# Editing a nanobody against a Clostridium DUF6881 protein

The starting design is a 126-residue nanobody set against a DUF6881 domain-containing protein from Clostridium. Its CDR3 loop lies across a largely hydrophobic patch, while CDR2 meets an acidic loop. All structures and binding effects here are computed estimates that experiments would need to confirm.

Target: MEYVKYIWIHNFEDEPILIYSELDKERNETRKVEFYKNGKTGCATDRMKHHTFLGLEPMPSIEQINEFEEFFAIPISNEEFEIVWKENAQKIIEKVHQE

Starting design: QVQLVESGGGLVQAGDSLRLSCAASGRTSSIFMMAWFRQAPGKEREFVAAIRRSSGNTYYADSVRGRFTISKDNAKNTVNLRMNSLKSEDTAIYYCAASVDHTSGLYYFEGIYSYWGQGTQVTVSS

A model of the two together, with the target as the first chain:
Amino acid sequence: MEYVKYIWIHNFEDEPILIYSELDKERNETRKVEFYKNGKTGCATDRMKHHTFLGLEPMPSIEQINEFEEFFAIPISNEEFEIVWKENAQKIIEKVHQE
Amino acid sequence: QVQLVESGGGLVQAGDSLRLSCAASGRTSSIFMMAWFRQAPGKEREFVAAIRRSSGNTYYADSVRGRFTISKDNAKNTVNLRMNSLKSEDTAIYYCAASVDHTSGLYYFEGIYSYWGQGTQVTVSS
Repeated sequence: MEYVKYIWIHNFEDEPILIYSELDKERNETRKVEFYKNGKTGCATDRMKHHTFLGLEPMPSIEQINEFEEFFAIPISNEEFEIVWKENAQKIIEKVHQE
Repeated sequence: QVQLVESGGGLVQAGDSLRLSCAASGRTSSIFMMAWFRQAPGKEREFVAAIRRSSGNTYYADSVRGRFTISKDNAKNTVNLRMNSLKSEDTAIYYCAASVDHTSGLYYFEGIYSYWGQGTQVTVSS
């Protein structure tokens, strides 16, 4: 698995500003967490969609993303991704199962 | 499937305006993004502009920002590119593209677009 964080600089209210993605060997998203200016979060897996959903096409390389000035992408560790995932997505998954 | 047909290309002089149209047919309800890319002779295909179908948010390459305007007509399932203040550097084949994919702001990258038109030639003479 590879883990990517990217910042997207823009003035839209309904687009995320910070994205965390877990990628398989083919660079397909397997988990995602998104943050918006208003404090809203989105997260997704292949079985769960909350305010967003996984991309269907492989993610561009970090170098390709960084060719555009409005993006800043870096690789991150599994540990950093898991902290963000647990804080933002795990509660939602647990609430869905607490019926 | 989705089929895309571009129209409106032609030969114009520098400083002129031109309007391209892209008509979508088939399973158009699945379309999330529509975009224009262009390819000049001897160059790689590059992003020009995109529009998010639901919100109408628009995205532009720096080279066309302020000169080109992308817009949509959901009733006709069309997307338009109004190109003002054309330059010889704008000479290219212009392609319409559509994505059913949500890649969180990565709309500038041709790899996320699954459907492509045949292209329409725009030639800007000096």

Numbering is sequential along each chain. Edited residues always belong to the nanobody, and each round begins from the running best, initially the starting design.

## Round 1: Thr58 to Ala

Thr58, in CDR2, only grazes the target's Phe12. Would Ala disrupt binding?

Result: No, predicted binding looks undisturbed, and the running best stays. Ala also just brushes Phe12, suggesting this side chain contributes little.

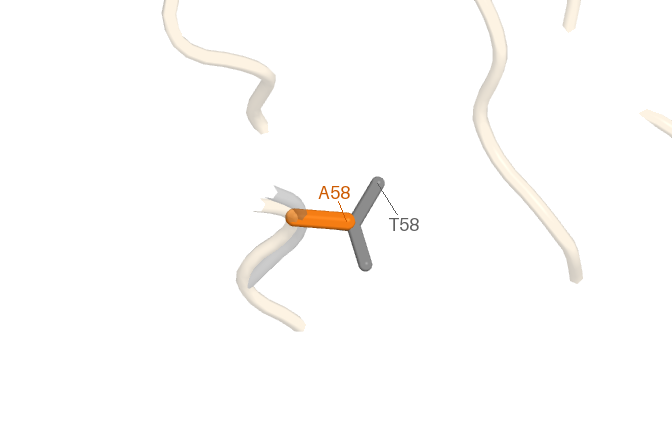
Thr58 to Ala, with no target residue near enough to draw; close-ups show old side chains gray, new ones orange and target residues blue. The close-ups each come from a single predicted structure, whose polar contacts are dashed; the discussion ignores those that don't recur across predictions.

## Round 2: Asn57 to Leu, Gly105 to Asn

Asn57 touches the target's Phe12 and hydrogen-bonds to Asp14; Gly105, in CDR3, skims Trp8 and Phe71. Could these edits weaken the interaction?

Result: Yes, the predicted loss is large, and both are dropped. No reliable binding arrangement emerges. Leu cannot make Asn's side-chain hydrogen bond, and Asn105 may be too polar for its surroundings; either could be responsible.

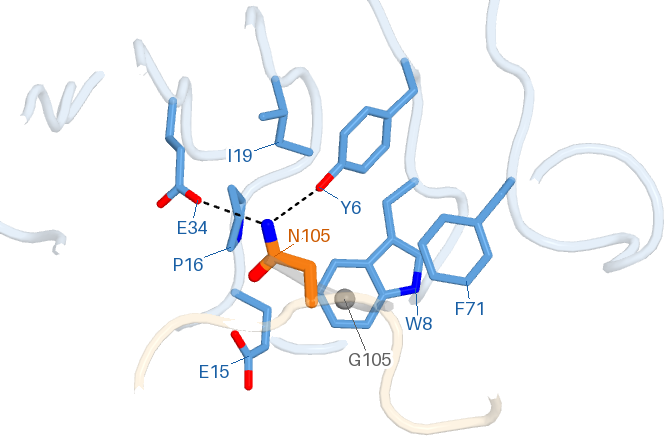
Gly105 to Asn, near the target's Tyr6, Trp8, Ile19 and Phe71.

## Round 3: Arg52 to Gly, Asn57 to Ile

Arg52, in CDR2, forms a salt bridge with the target's Glu15 and bonds to the backbone of Asp14, whose other partner is Asn57. Is this change favourable?

Result: No, it is predicted to be strongly unfavourable and is discarded. The model cannot place the nanobody with confidence, plausibly because two polar partners of the acidic loop vanish together.

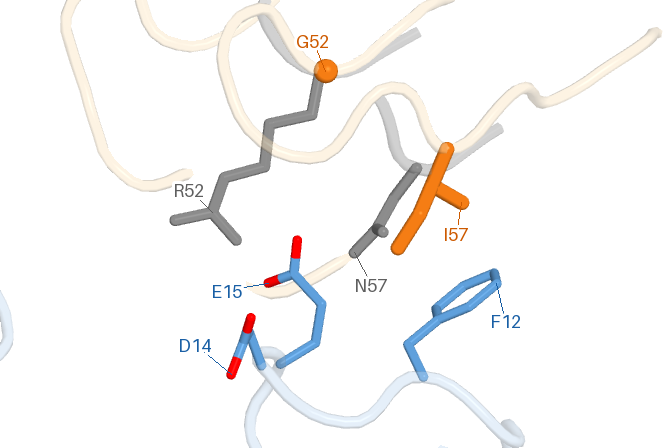
Arg52 to Gly and Asn57 to Ile, beside the target's Phe12, Asp14 and Glu15.

## Round 4: Ser104 to Phe, Phe109 to Val

Ser104 hydrogen-bonds to the target's Tyr6, Lys32 and Glu34; Phe109 covers Pro60, Gln64, Ile65 and Phe68. Up, down or flat?

Result: Down in the prediction, so neither stays. Phe104 meets Tyr6, Ile19, Met59 and Phe71, but Val109 reaches only Pro60. Lost hydrogen bonds and reduced coverage may outweigh the new packing.

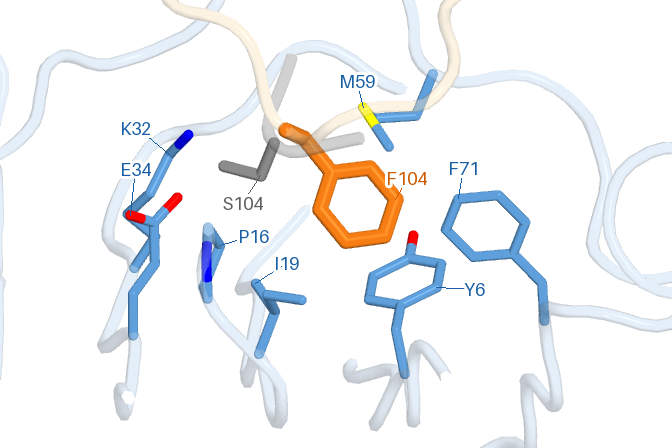
Ser104 to Phe, among the target's Tyr6, Ile19, Met59 and Phe71.

## Round 5: Arg52 to Lys, Thr103 to Asn

Arg52 pairs with the target's Glu15, and Thr103's backbone bonds to Tyr6. Would these edits disrupt binding?

Result: No, they enhance predicted binding, giving a new running best. Lys52 preserves the salt bridge, while Asn103 only brushes Tyr6 and Gly55 through Glu57. These contacts do not explain the gain.

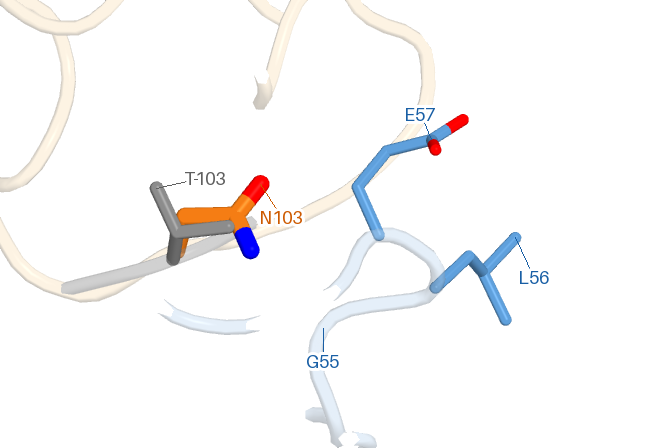
Thr103 to Asn, beside the target's Gly55, Leu56 and Glu57.

## Round 6: Phe109 to Glu

Phe109 now rests against the target's Pro60, Gln64, Ile65, Phe68 and Phe71. Could Glu weaken the interaction?

Result: Yes, severely in the prediction, so Phe stays. No dependable complex is found. Burying a charge against this mostly nonpolar surface is probably costly.

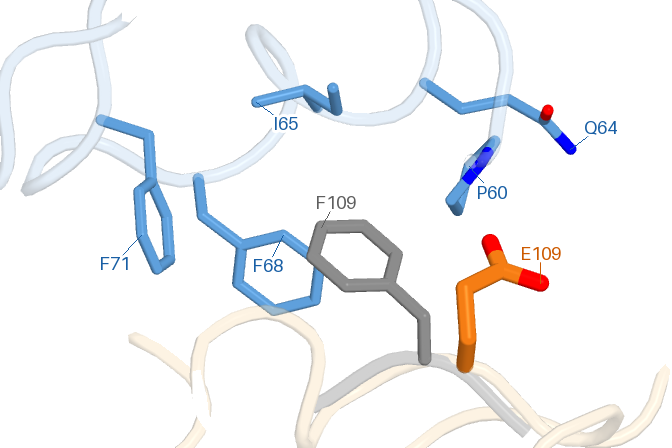
Phe109 to Glu, facing the target's Pro60, Ile65, Phe68 and Phe71.

## Round 7: Tyr108 to Arg, Ile112 to Leu

In CDR3, Tyr108 touches the target's Phe68 and Phe71 and hydrogen-bonds to Glu70; Ile112 hardly reaches Glu57. Is this change favourable?

Result: Yes, it is computed to be favourable, and both join the running best. Arg108 forms a salt bridge with Glu70 while still touching Phe68, and Leu112 settles against Glu57 and Pro60. Charge pairing, closer packing or both may help.

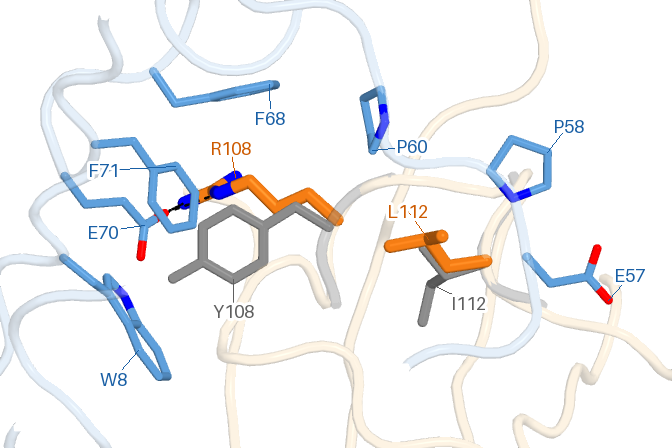
Tyr108 to Arg and Ile112 to Leu, near the target's Glu57, Pro60, Phe68 and Glu70.

## Round 8: Leu106 to Met

Leu106 nestles among the target's Tyr6, Met59, Ile65 and Phe71. Up, down or flat?

Result: Far down in the model, so Leu stays. Met trades Met59 for Pro60, and the nanobody's Phe109 loses the target's Ile65. Branched Leu may fit better, though such modest shifts hardly explain so large a drop.

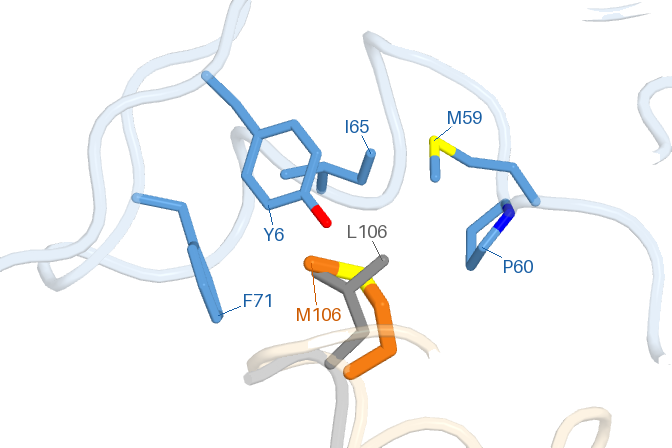
Leu106 to Met, among the target's Tyr6, Met59, Pro60, Ile65 and Phe71.

## Round 9: Gly105 to Phe

Gly105 makes only glancing contact with the target's Trp8 and Phe71. Would Phe disrupt binding?

Result: No, it enhances predicted binding and enters the running best. The ring contacts Tyr6, Trp8, Ile19, Met59, Ile65 and Phe71, apparently filling a hydrophobic hollow that Gly left empty. The nanobody's Lys52 and Ser55 also gain polar contacts with the target's Asp14.

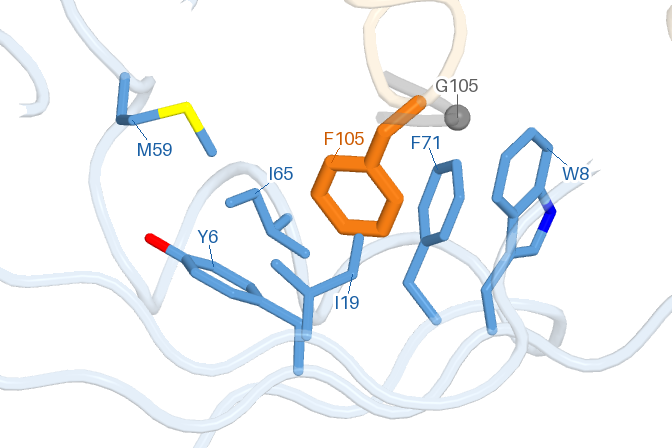
Gly105 to Phe, surrounded by the target's Tyr6, Trp8, Ile19, Met59, Ile65 and Phe71.

## Round 10: Asp101 to Val

Asp101, in CDR3, lies against the target's Gly55 and Leu56 and hydrogen-bonds to the backbone of Leu56 and Glu57. Could Val weaken the interaction?

Result: Yes, greatly by this estimate, so Asp stays. Val touches only Leu56 and loses both bonds, which probably anchor the loop.

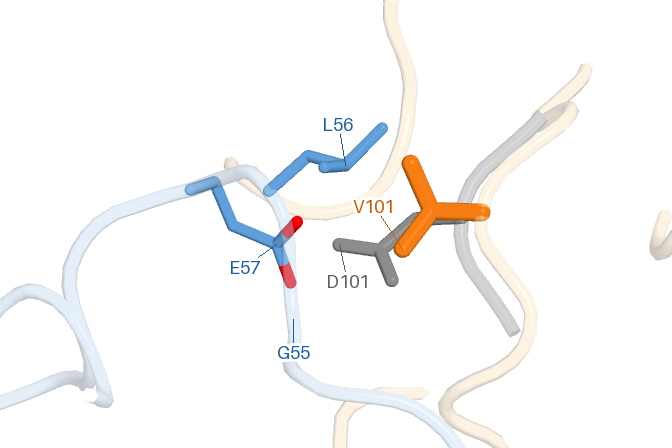
Asp101 to Val, beside the target's Gly55, Leu56 and Glu57.

## Round 11: Ser55 to Thr

Ser55, in CDR2, hydrogen-bonds to the target's Asp14. Is Thr a favourable change?

Result: It is predicted to be neutral, and Ser remains. Thr touches Asp14 without the bond, and the nanobody's Lys52 loses its bridge to that residue, so these links seem dispensable.

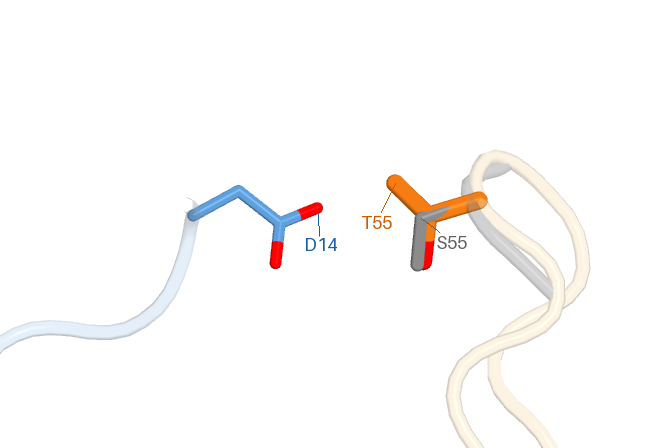
Ser55 to Thr, next to the target's Asp14.

## Round 12: Ser55 to Thr, His102 to Arg

Ser55 bonds to the target's Asp14, while His102, in CDR3, leans on Phe53. Up, down or flat?

Result: Flat in the prediction, leaving the running best unchanged. Thr55 touches Asp14 and Arg102 keeps the Phe53 contact. Since Thr55 alone was neutral, Arg102 appears tolerated too.

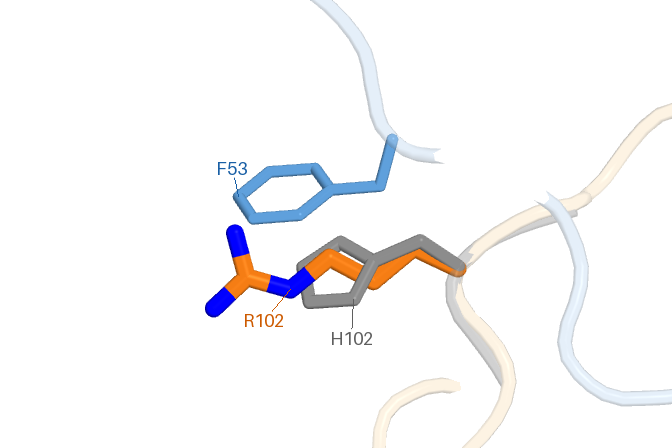
His102 to Arg, against the target's Phe53.

## Round 13: Asp101 to Glu, Phe105 to Tyr

Asp101 grips the target's backbone at Leu56 and Glu57, and Phe105 occupies the hydrophobic hollow. Would these edits disrupt binding?

Result: Yes, predicted binding is badly disrupted, and both are dropped. Glu101 loses the Glu57 bond; Tyr105 bonds to Glu29 but loses Tyr6 and Ile65. The added length or the added hydroxyl could each spoil the fit.

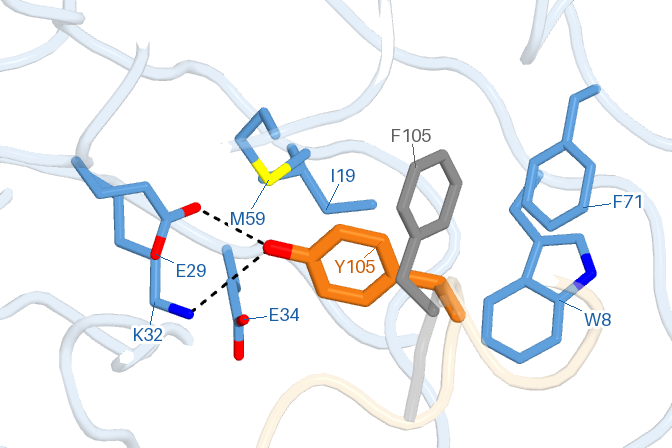
Phe105 to Tyr, near the target's Trp8, Ile19, Glu29, Met59 and Phe71.

## Round 14: Lys52 to Ser, Tyr107 to Leu

Lys52 bridges to the target's Asp14 and Glu15; Tyr107, in CDR3, touches Trp8 and hydrogen-bonds to Glu70. Could these edits weaken the interaction?

Result: Yes, a large weakening is expected, so neither stays. Ser52 makes no lasting contact, and Leu107 retains only Trp8. Losing partners for both acidic sites is the likely cost.

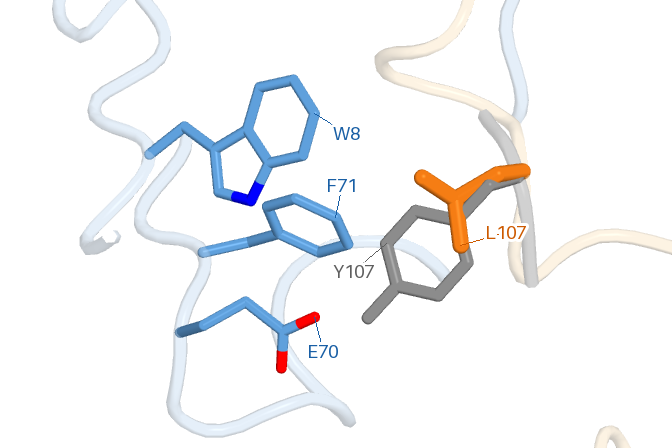
Tyr107 to Leu, near the target's Trp8, Glu70 and Phe71.

## Round 15: Asn57 to Gly, Tyr59 to Arg

Asn57 engages the target's Phe12 and Asp14; Tyr59, also in CDR2, rests on Trp8 and Phe12 and bonds to Glu15. Is this change favourable?

Result: No, it is modelled as unfavourable and set aside. Gly57 loses steady contact, while Arg59 bridges to Glu15 and keeps Phe12 but leaves Trp8. The salt bridge apparently cannot repay those losses.

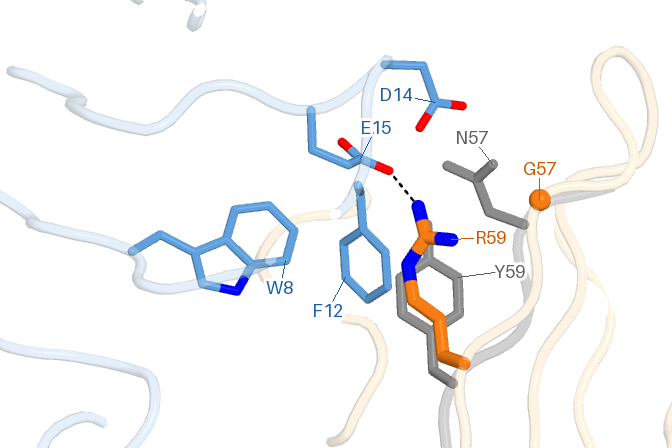
Asn57 to Gly and Tyr59 to Arg, near the target's Trp8, Phe12, Asp14 and Glu15.

## Round 16: Asp101 to Glu, Ser104 to Gly

Asp101 holds the target's backbone at Leu56 and Glu57, and Ser104 now bonds to Glu15. Up, down or flat?

Result: Far down in the prediction, and both are dropped. Glu101 keeps both bonds, and Gly104 reaches Glu15 through its backbone, so the contacts offer little explanation. Strain from Glu or flexibility from Gly might contribute.

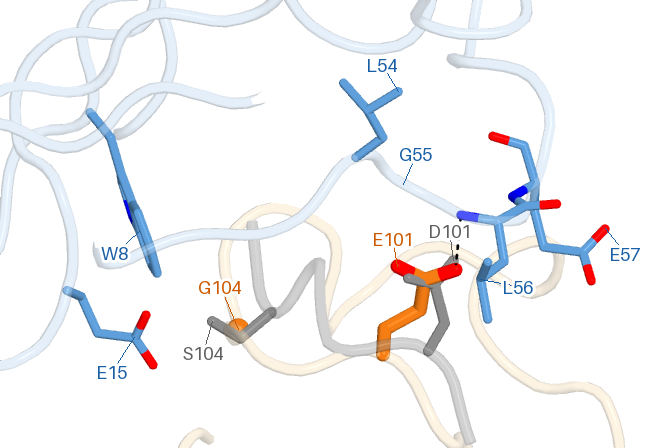
Asp101 to Glu and Ser104 to Gly, near the target's Glu15, Gly55, Leu56 and Glu57.

## The overall best design

The best design comes from round 9 and carries Arg52 to Lys, Thr103 to Asn, Gly105 to Phe, Tyr108 to Arg and Ile112 to Leu. It is predicted to bind far better than the start, with a confidently modelled interface.

Final design: QVQLVESGGGLVQAGDSLRLSCAASGRTSSIFMMAWFRQAPGKEREFVAAIKRSSGNTYYADSVRGRFTISKDNAKNTVNLRMNSLKSEDTAIYYCAASVDHNSFLYRFEGLYSYWGQGTQVTVSS

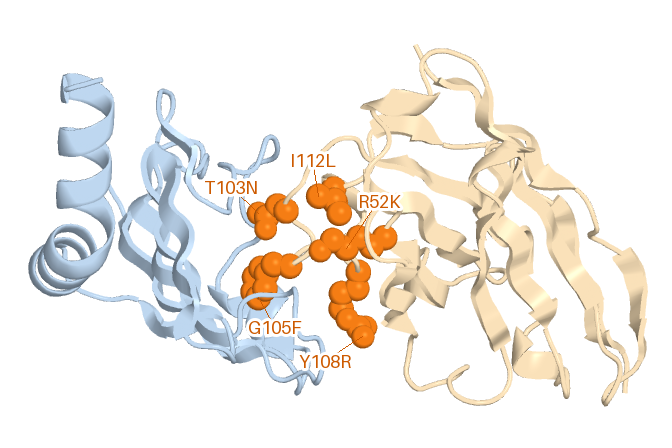
The final complex, with the target pale blue, the nanobody pale orange and side chains that differ from the start as orange spheres.

## What this target wants

The predictions favor a hydrophobic CDR3 core: Phe105 in the hollow lined by the target's Tyr6, Trp8, Ile19 and Phe71, Leu106 beside it, and Phe109 over the target's Pro60, Ile65 and Phe68. Asp101 is preferred for holding the target's backbone at Leu56 and Glu57.

Around that core, they favor positive or hydrogen-bonding side chains: Lys52, Asn57 and Tyr59 for the target's Asp14 and Glu15, and Tyr107 and Arg108 for its Glu70. Evidence for these comes from paired edits, so individual contributions remain uncertain. Nanobody positions 55, 58 and 102 tolerate the substitutions tried.

The predictions argue against Glu at 109, Val at 101 and stripping the acidic sites of their partners. Even a seemingly conservative edit, such as Leu106 to Met, can carry a large predicted cost.